# A nanobody interface on the protein component of ribonuclease P

## The starting interface

The target is the protein component of ribonuclease P from Candidatus Uhrbacteria, part of the enzyme that trims the 5′ ends of precursor tRNAs. The binder is a 112-residue nanobody. Everything reported here, structures and outcomes alike, is a computed prediction; no binding was measured. Residues are numbered sequentially along each chain.

Target sequence: MLTRPQRLVREEDFTRVYRRGRQARGGWLTLRVGPGLRGQTRFGIVVPNAVVARAVNRNRIRRQLRALIAHEFSTFPNGFDCIFQVHASPPRTMAEIKAEFMQVREKLNRHS

Starting design: EVQLVESGGGLVQAGGSLRLSCVASGIGANVNYMAWYRQPPGNERDWVATIWDGETYYADSVKGRFTVSRDNAKNTLYLQMNSLEPEDTATYYCWDLWRRIWGQGTLVTVSS

Predicted structure:
């Protein structure tokens, strides 16, 4: 699980990442990365009701993404604020979810 | 490959000023997405400031006292440190956000 220092919570932090950040878009998941205001990288997860209508499914994908973020946390570069946004129906299996998670992260690890 | 070398550290009295430099060298080097961190003796590295494509962000503890600037022609990042306090004593590192490269560090000691 993400600890409190690893979480984006303030609306202005989300706004900064949307405005200043760069993004990598996958089939159902977008990763946005912007300038961080803390020493360690922080993460937010956005699962819109319009994209994932049932609460049980929203809670499941949030839990799965948090687990992946926590597992991969030490390999993330310092100094970013990051948002994972679900923009289309996610798959059900962790293997498929991890595949896209790793794909969008790799897209952003390339220089510009 | 890109390398970062910090310089400009030394001993300074409380209330004094120092300017640190970070020179980026190698094919493709630039200072567009950079940060300053510092590691006080016996402590973890703390974020100090970030430059993100011309925009600057500062930790609360240094706002109003420290200024980040750059000289793109020389691939050099600067940290101007004014009104130094003993709590600013640390090894200062520059960090390339996208390339995930640290410099070797430069020691700043602020005496009372």
């Amino acid at each position: 699980m993400l600890t409190r220092p690893q979480r984006l919570v303030r609306e202005e932090d989300f706004t900064r990442v949307y405005r200043r950040g760069r993004q990598a878009r996958g089939g159902w998941l977008t990763l946005r990365v912007g300038p961080g205001l803390r020493g360690q990288t922080r993460f937010g997860i956005v699962v819109p009701n319009a994209v994932v209508a049932r609460a049980v499914n929203r809670n499941r994908i949030r839990r799965q993404l948090r687990a992946l973020i926590a597992h991969e946390f030490s390999t993330f570069p310092n100094g970013f604020d990051c948002i994972f946004q679900v923009h289309a129906s996610p798959p059900r299996t962790m293997a498929e979810i991890k595949a896209e998670f790793m794909q969008v992260r790799e897209k952003l690890n390339r220089h510009s | 490959e890109v390398q970062l070398v910090e310089s400009g550290g030394g001993l300074v009295q409380a209330g004094g000023s120092l300017r640190l430099s970070c020179v980026a060298s190698g094919i493709g080097a630039n200072v567009n997405y950079m940060a300053w961190y510092r590691q006080p003796p016996g402590n973890e590295r703390d974020w100090v400031a970030t430059i993100w494509d011309g925009e600057t962000y500062y930790a609360d503890s240094v706002k109003g006292r420290f200024t980040v600037s750059r000289d793109n022609a020389k691939n050099t990042l600067y940290l101007q440190m004014n009104s130094l306090e003993p709590e600013d004593t640390a090894t200062y590192y520059c960090w390339d956000l996208w390339r995930r490269i640290w410099g070797q560090g430069t020691l700043v000691t602020v005496s009372s």

The starting nanobody was modelled against a mixed surface: arginines on the target's helices and strands, a hydrophobic strand patch around V33, P35 and F80, and loops running through L37–G39 and F76–G79. From CDR2, binder W52 rested against target G34, P35 and F80 and hydrogen-bonded to the backbone of R20. Binder E55 formed a salt bridge with R20, and Y57 covered R16, P35 and L37.

CDR3 supplied W95 at target N78, L97 at G79 and F80, W98 across R22, V33 and F80, and R100 at P77. Binder Y33, in CDR1, hydrogen-bonded to target R22, while framework residues Y37 and W47 lay along the L37–G39 loop, with Y37 also reaching G79. This design was the first running best.

## CDR3 position 97 and the CDR2 acid

The first variant carried L97P, in the middle of CDR3, and ranked far lower than the starting design, which was kept. L97 had rested on target G79 and F80; P97 could not be placed reliably against either. Proline restricts the backbone, which may have disturbed the loop's fit.

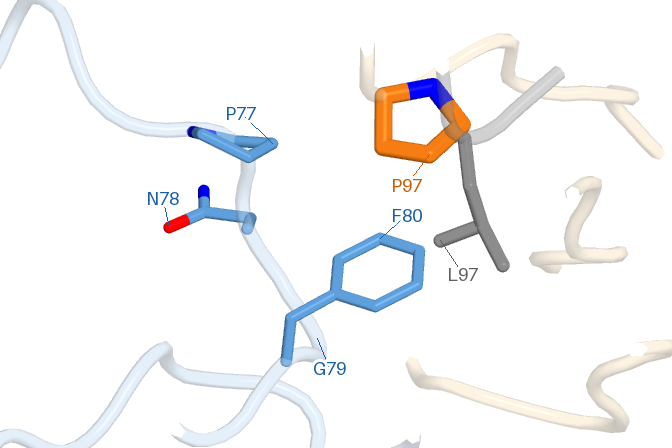
L97P, with the old side chain in gray, the new one in orange and target residues P77, N78, G79 and F80 in blue. In every panel, a dashed line is a polar contact in that particular model; some don't hold up in repeat predictions, and the text doesn't count them.

E55D shortened the acidic side chain in CDR2. Predicted affinity was essentially unchanged, and the starting design remained the running best. D55 kept the salt bridge to target R20 but lost the broader contact E55 had made along that arginine. The retained negative charge probably explains why the ion pair survived.

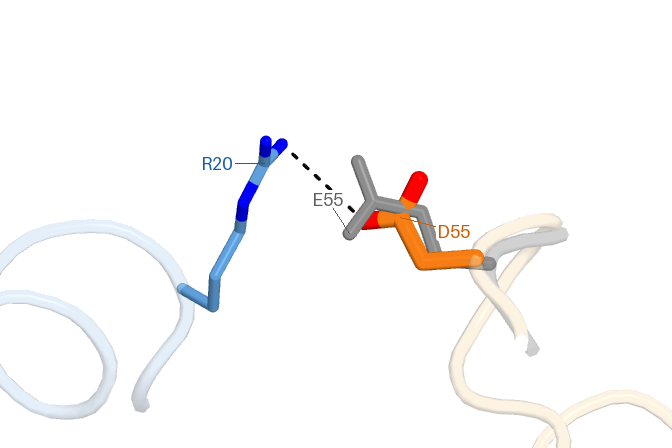
E55D beside target residue R20.

The next variant combined Y33E/E55W/L97I, touching all three CDRs. It ranked lower, and none of the mutations was carried forward. E33 exchanged a hydrogen bond to target R22 for a salt bridge, W55 still covered R20 but lost its ion pair, and I97 kept F80 but not G79. Elsewhere, W95 no longer rested on target N78. One charge pair was gained and another lost; the contacts do not show which mutation was responsible.

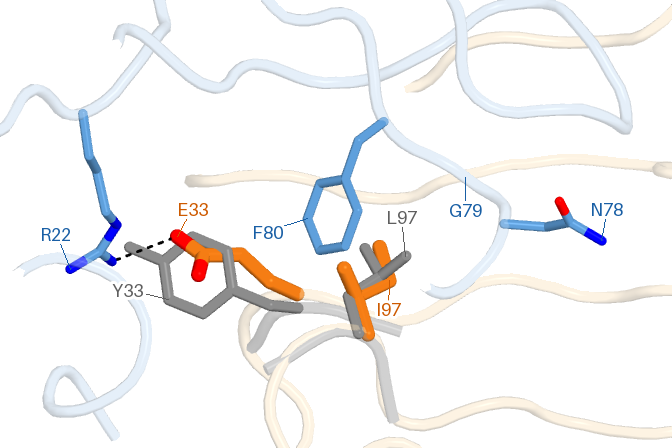
L97I and Y33E, with target residues R22, N78, G79 and F80.

## The CDR2 tryptophan and its neighbors

W52Y replaced the central CDR2 tryptophan with a smaller aromatic residue. The predicted effect was strongly negative, leaving the starting design in place. W52 had covered target G34, P35 and F80 and hydrogen-bonded to the backbone of R20, whereas Y52 had no dependable placement. Tyrosine's smaller ring probably fills less of this site.

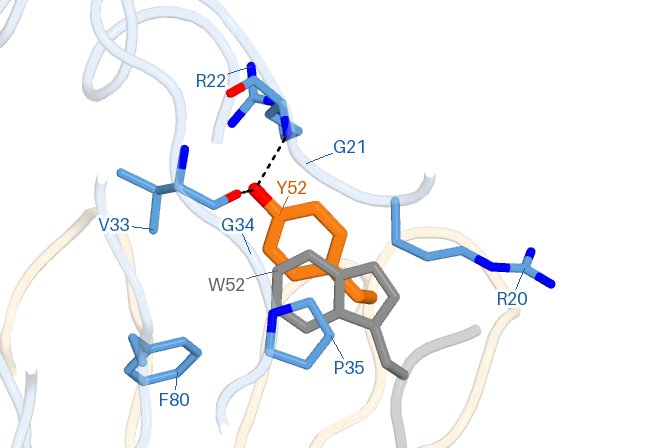
W52Y, with target residues R20, G21, R22, V33, G34, P35 and F80.

W52Y/E55Q/L97T kept that tyrosine and added two polar replacements. Predicted affinity fell sharply, and the running best did not change. None of the three new side chains was placed reliably, so the contacts once made to target R20, G34, P35, G79 and F80 could not be counted on. W52Y alone had already been enough for a large drop; the separate effects of E55Q and L97T cannot be read from this variant.

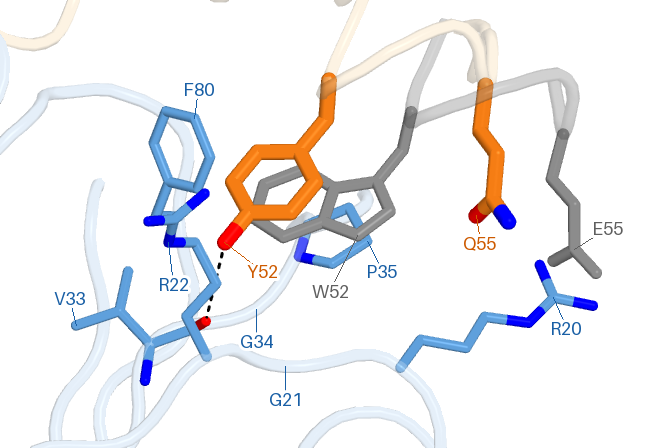
W52Y and E55Q, with target residues R20, G21, R22, V33, G34, P35 and F80.

L97Y put a larger, aromatic side chain at the CDR3 position facing the target's G79 and F80. The variant ranked lower, and L97 was retained. Y97 rested on the same two target residues as leucine had, so the listed contacts do not explain the decrease.

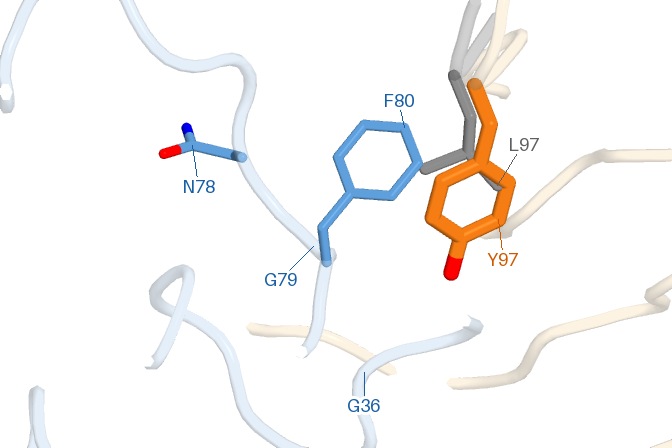
L97Y, with target residues G36, N78, G79 and F80.

W52M tested a flexible, nonpolar side chain in place of the CDR2 tryptophan. Predicted affinity decreased by a large margin, and the mutation was not kept. M52 had no reliable position over target G34, P35 and F80, and the hydrogen bond to R20's backbone was no longer secure. Methionine is hydrophobic but has no aromatic ring, which suggests that greasiness alone does not suffice here.

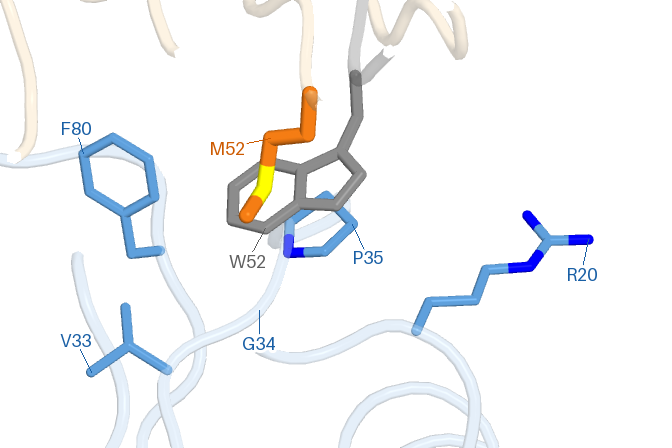
W52M, with target residues R20, V33, G34, P35 and F80.

E55L/L97A/R99K changed one CDR2 and two CDR3 residues. This variant ranked far lower, so the starting design stayed the running best. L55 could not offer the charge that had paired with target R20, and A97 was much smaller than the leucine that had met G79 and F80. R99 had made no steady contact to begin with. All three new side chains were poorly placed, and the loss cannot be divided among them.

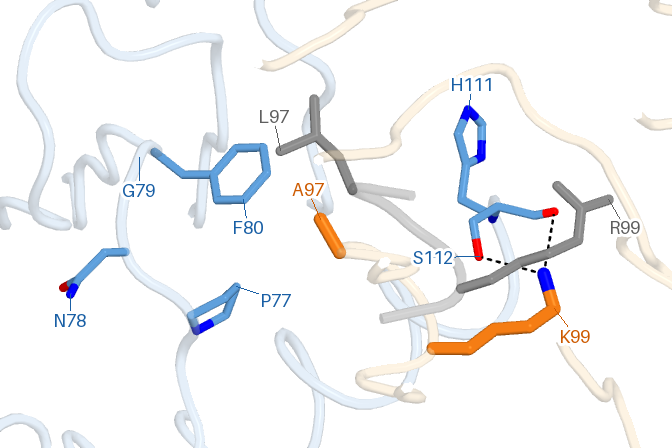
L97A and R99K, with target residues P77, N78, G79, F80, H111 and S112.

G54D introduced a negative charge next to E55. The predicted effect was negligible, and the running best was unchanged. Neither G54 nor D54 made a steady contact with the target, so the result probably reflects a position that lies outside the working interface.

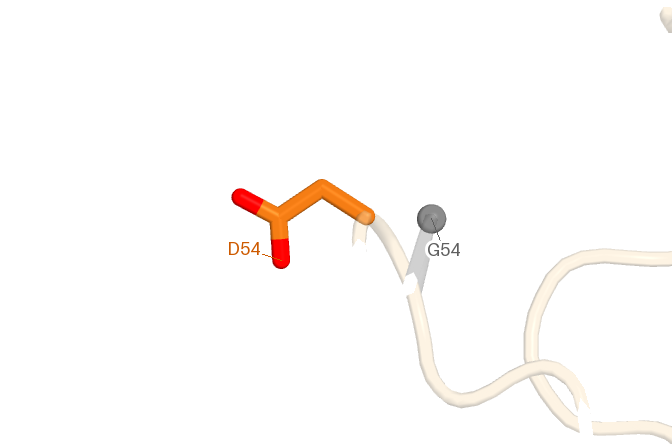
G54D, with no target residue close enough to be drawn.

E55D/W98F/R99K joined the shorter CDR2 acid to two CDR3 changes. It ranked about level with the running best, which was retained. D55 held its salt bridge with target R20. F98 still covered R22, V33 and F80, and added contact with S112, including a hydrogen bond from the binder's backbone; K99 only grazed S112. Binder Y33 lost its hydrogen bond to target R22. Phenylalanine's aromatic character probably preserved much of W98's contact, though gains and losses came together.

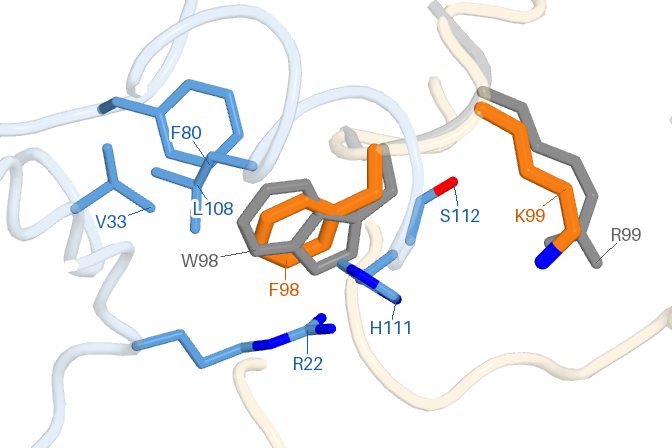
W98F and R99K, with target residues R22, V33, F80, L108, H111 and S112.

W52H/W98E/R99S placed more polar side chains at two tryptophan positions and removed a nearby positive charge. Predicted affinity dropped steeply, and nothing was carried forward. The tryptophans' contacts with target R20, R22, V33, G34, P35 and F80 had no reliable replacements. Histidine is smaller than tryptophan, so position 52 may have contributed, but this variant does not separate it from the CDR3 changes.

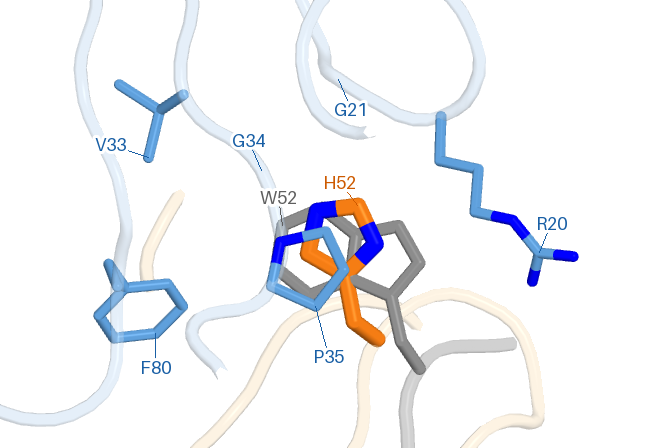
W52H, with target residues R20, G21, V33, G34, P35 and F80.

## The CDR2 edge

Y57I exchanged the aromatic residue at the end of CDR2 for a branched aliphatic one. It ranked far lower, and Y57 was kept. I57 still rested on target P35 and L37 but no longer reached R16. The missing aromatic ring is a likely reason, since hydrophobic contact with P35 and L37 persisted without rescuing the prediction.

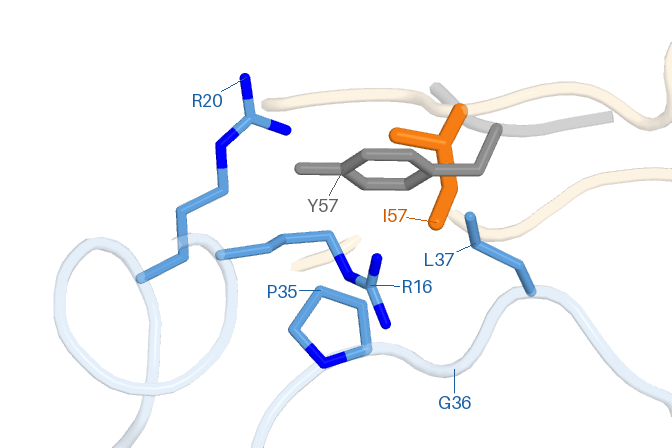
Y57I, with target residues R16, R20, P35, G36 and L37.

E55Q removed the charge from the CDR2 acid while keeping its length. Predicted affinity held steady, and the running best remained the starting design. Q55 stayed against target R20 without the salt bridge. In the model, then, the ion pair seems to add little that a neutral side chain of similar size cannot supply.

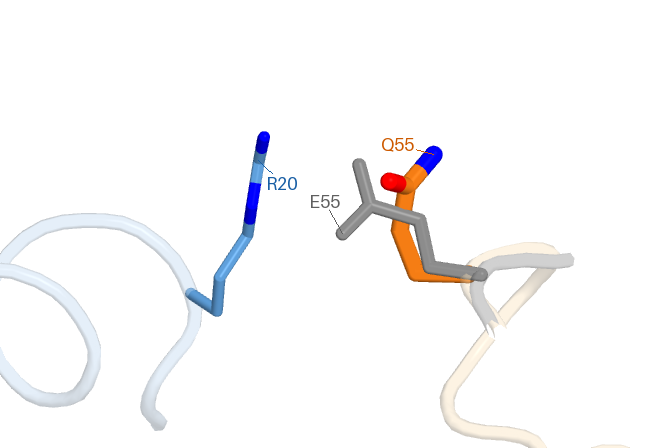
E55Q beside target residue R20.

Y57R put a long, positively charged side chain where the tyrosine had been. The predicted effect was strongly negative, and the mutation was not adopted. R57 had no dependable placement over target R16, P35 and L37. Repulsion from the nearby positive charge of R16 may have added to the loss of the aromatic ring.

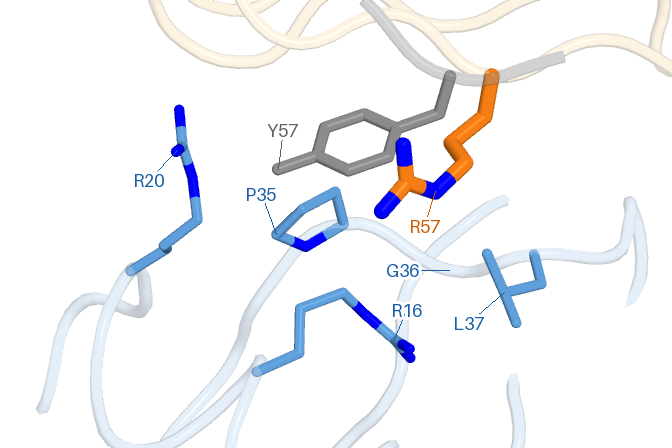
Y57R, with target residues R16, R20, P35, G36 and L37.

## The CDR3 tip

L97F/W98T/R100Y rebuilt three CDR3 positions together. Predicted affinity increased, and this variant became the running best, with all three mutations carried forward. F97 moved from target G79 and F80 to V33, F80 and L108. T98 gave up W98's broad contact for a hydrogen bond to R22, and Y100 traded P77 for F76 and N109, with a hydrogen bond to N109.

The whole pose also shifted: binder Y37 left target G39 for P77 and N78, while Y33 lost its hydrogen bond to R22. The extra aromatic surface probably helped, but the three mutations cannot be ranked individually.

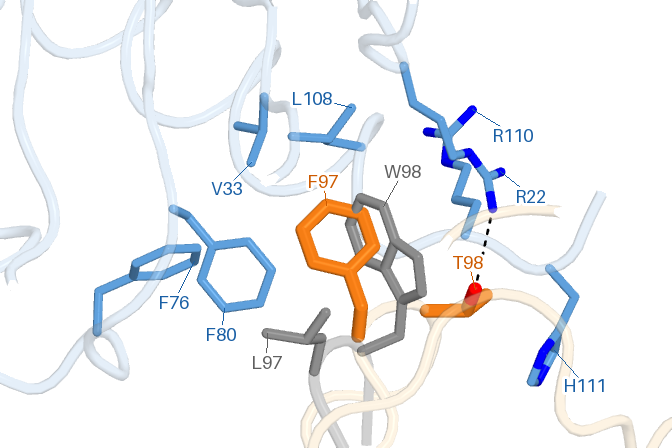
L97F and W98T, with target residues R22, V33, F76, F80, L108, R110 and H111.

T98D then changed only the residue facing target R22. The variant ranked higher and became the new running best, so D98 was carried forward. The threonine's hydrogen bond to R22 became a salt bridge, while neighboring F97 lost its contact with target F80. Opposite charges offer a plausible reason for the gain, which came despite that lost contact.

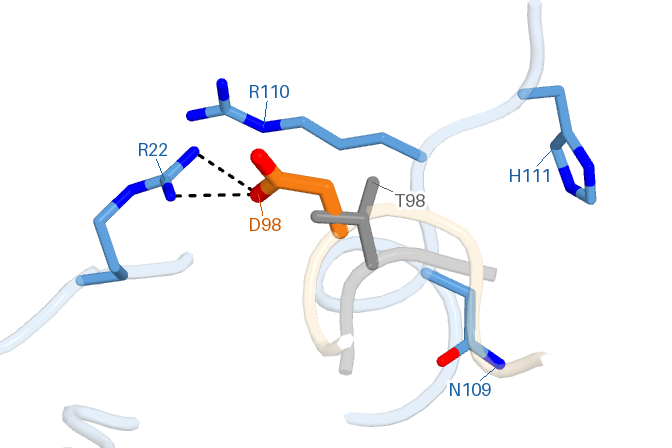
T98D, with target residues R22, N109, R110 and H111.

E55D/D98W/Y100R altered the CDR2 acid and two of the rebuilt CDR3 positions. It ranked lower, and D98 and Y100 stayed in the running best. D55 kept its salt bridge with target R20. W98 gave up the ion pair with R22 for contact with R22, L108 and H111, and R100 held N109 but left F76 and P77. Binder F97 regained target F80 and lost R22. Losing the D98 charge pair may have mattered, but the Y100 change cannot be separated from it.

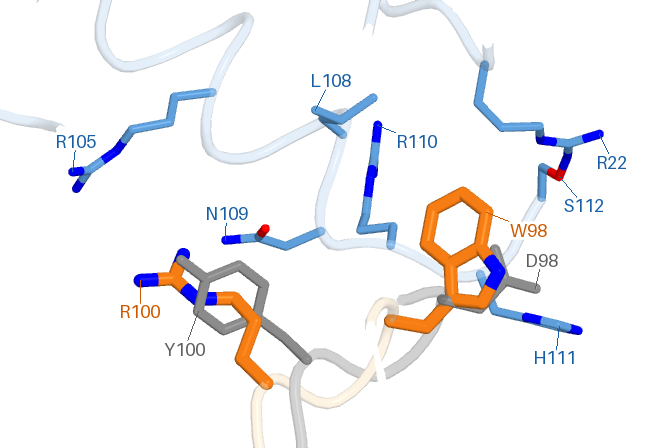
D98W and Y100R, with target residues R22, R105, L108, N109, R110, H111 and S112.

## The CDR2 edge in the shifted pose

Y57T returned to the end of CDR2, where the tyrosine now rested on target P35 and L37 but not R16. Predicted affinity fell by a wide margin, and Y57 was kept. T57 made only marginal contact with P35, G36 and L37, although binder F97 regained target F80. Threonine is small and has no ring, so it probably covers too little of this surface.

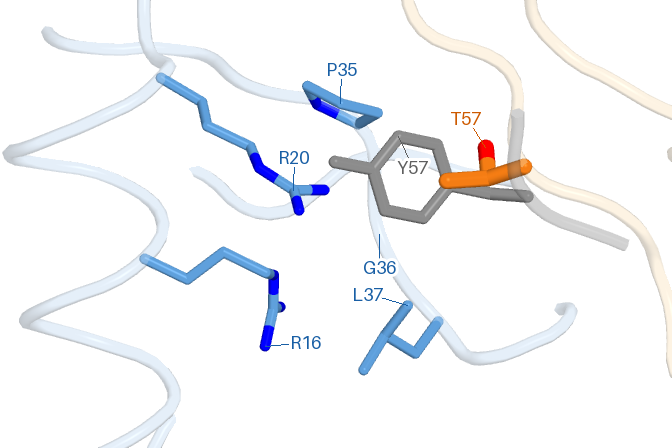
Y57T, with target residues R16, R20, P35, G36 and L37.

## The final design

The best design overall was the starting nanobody carrying L97F/W98D/R100Y, predicted to bind better than the original.

Final design: EVQLVESGGGLVQAGGSLRLSCVASGIGANVNYMAWYRQPPGNERDWVATIWDGETYYADSVKGRFTVSRDNAKNTLYLQMNSLEPEDTATYYCWDFDRYIWGQGTLVTVSS

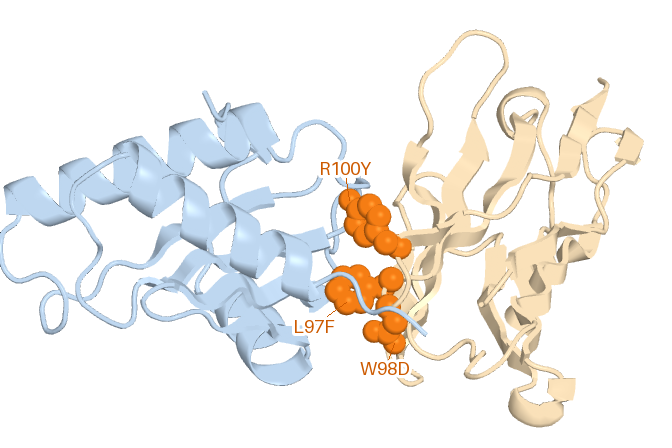
The whole final complex, with the target in pale blue, the binder in pale orange and the side chains that differ from the start as orange spheres.

## What this target wants from a binder

The predictions favor two large aromatic anchors in CDR2. At position 52, tryptophan covers target G34, P35 and F80 and hydrogen-bonds to the backbone of R20; tyrosine and methionine each caused a large predicted loss alone. At position 57, tyrosine suits the P35–L37 surface. Isoleucine, arginine and threonine all ranked far lower there, even though contact with target R16 proved dispensable in the final pose.

In CDR3, an acid at position 98 suits target R22 in the rebuilt loop, as T98D showed by itself. Phenylalanine at 97 and tyrosine at 100 accompany it, meeting V33 and L108, and F76, P77 and N109, but their separate contributions remain unknown. In the original loop, proline at 97 was strongly disfavored and tyrosine moderately so.

Position 55 is more forgiving: aspartate and glutamine both performed about as well as glutamate, so its salt bridge with target R20 appears optional. Position 54 tolerated an acid without touching the target. Binder Y33, Y37, W47, W95 and W102 also line the final interface, but none was tested alone, so their importance is inferred from contact only. What the predictions most clearly advise against is shrinking W52 or replacing the aromatic ring of Y57.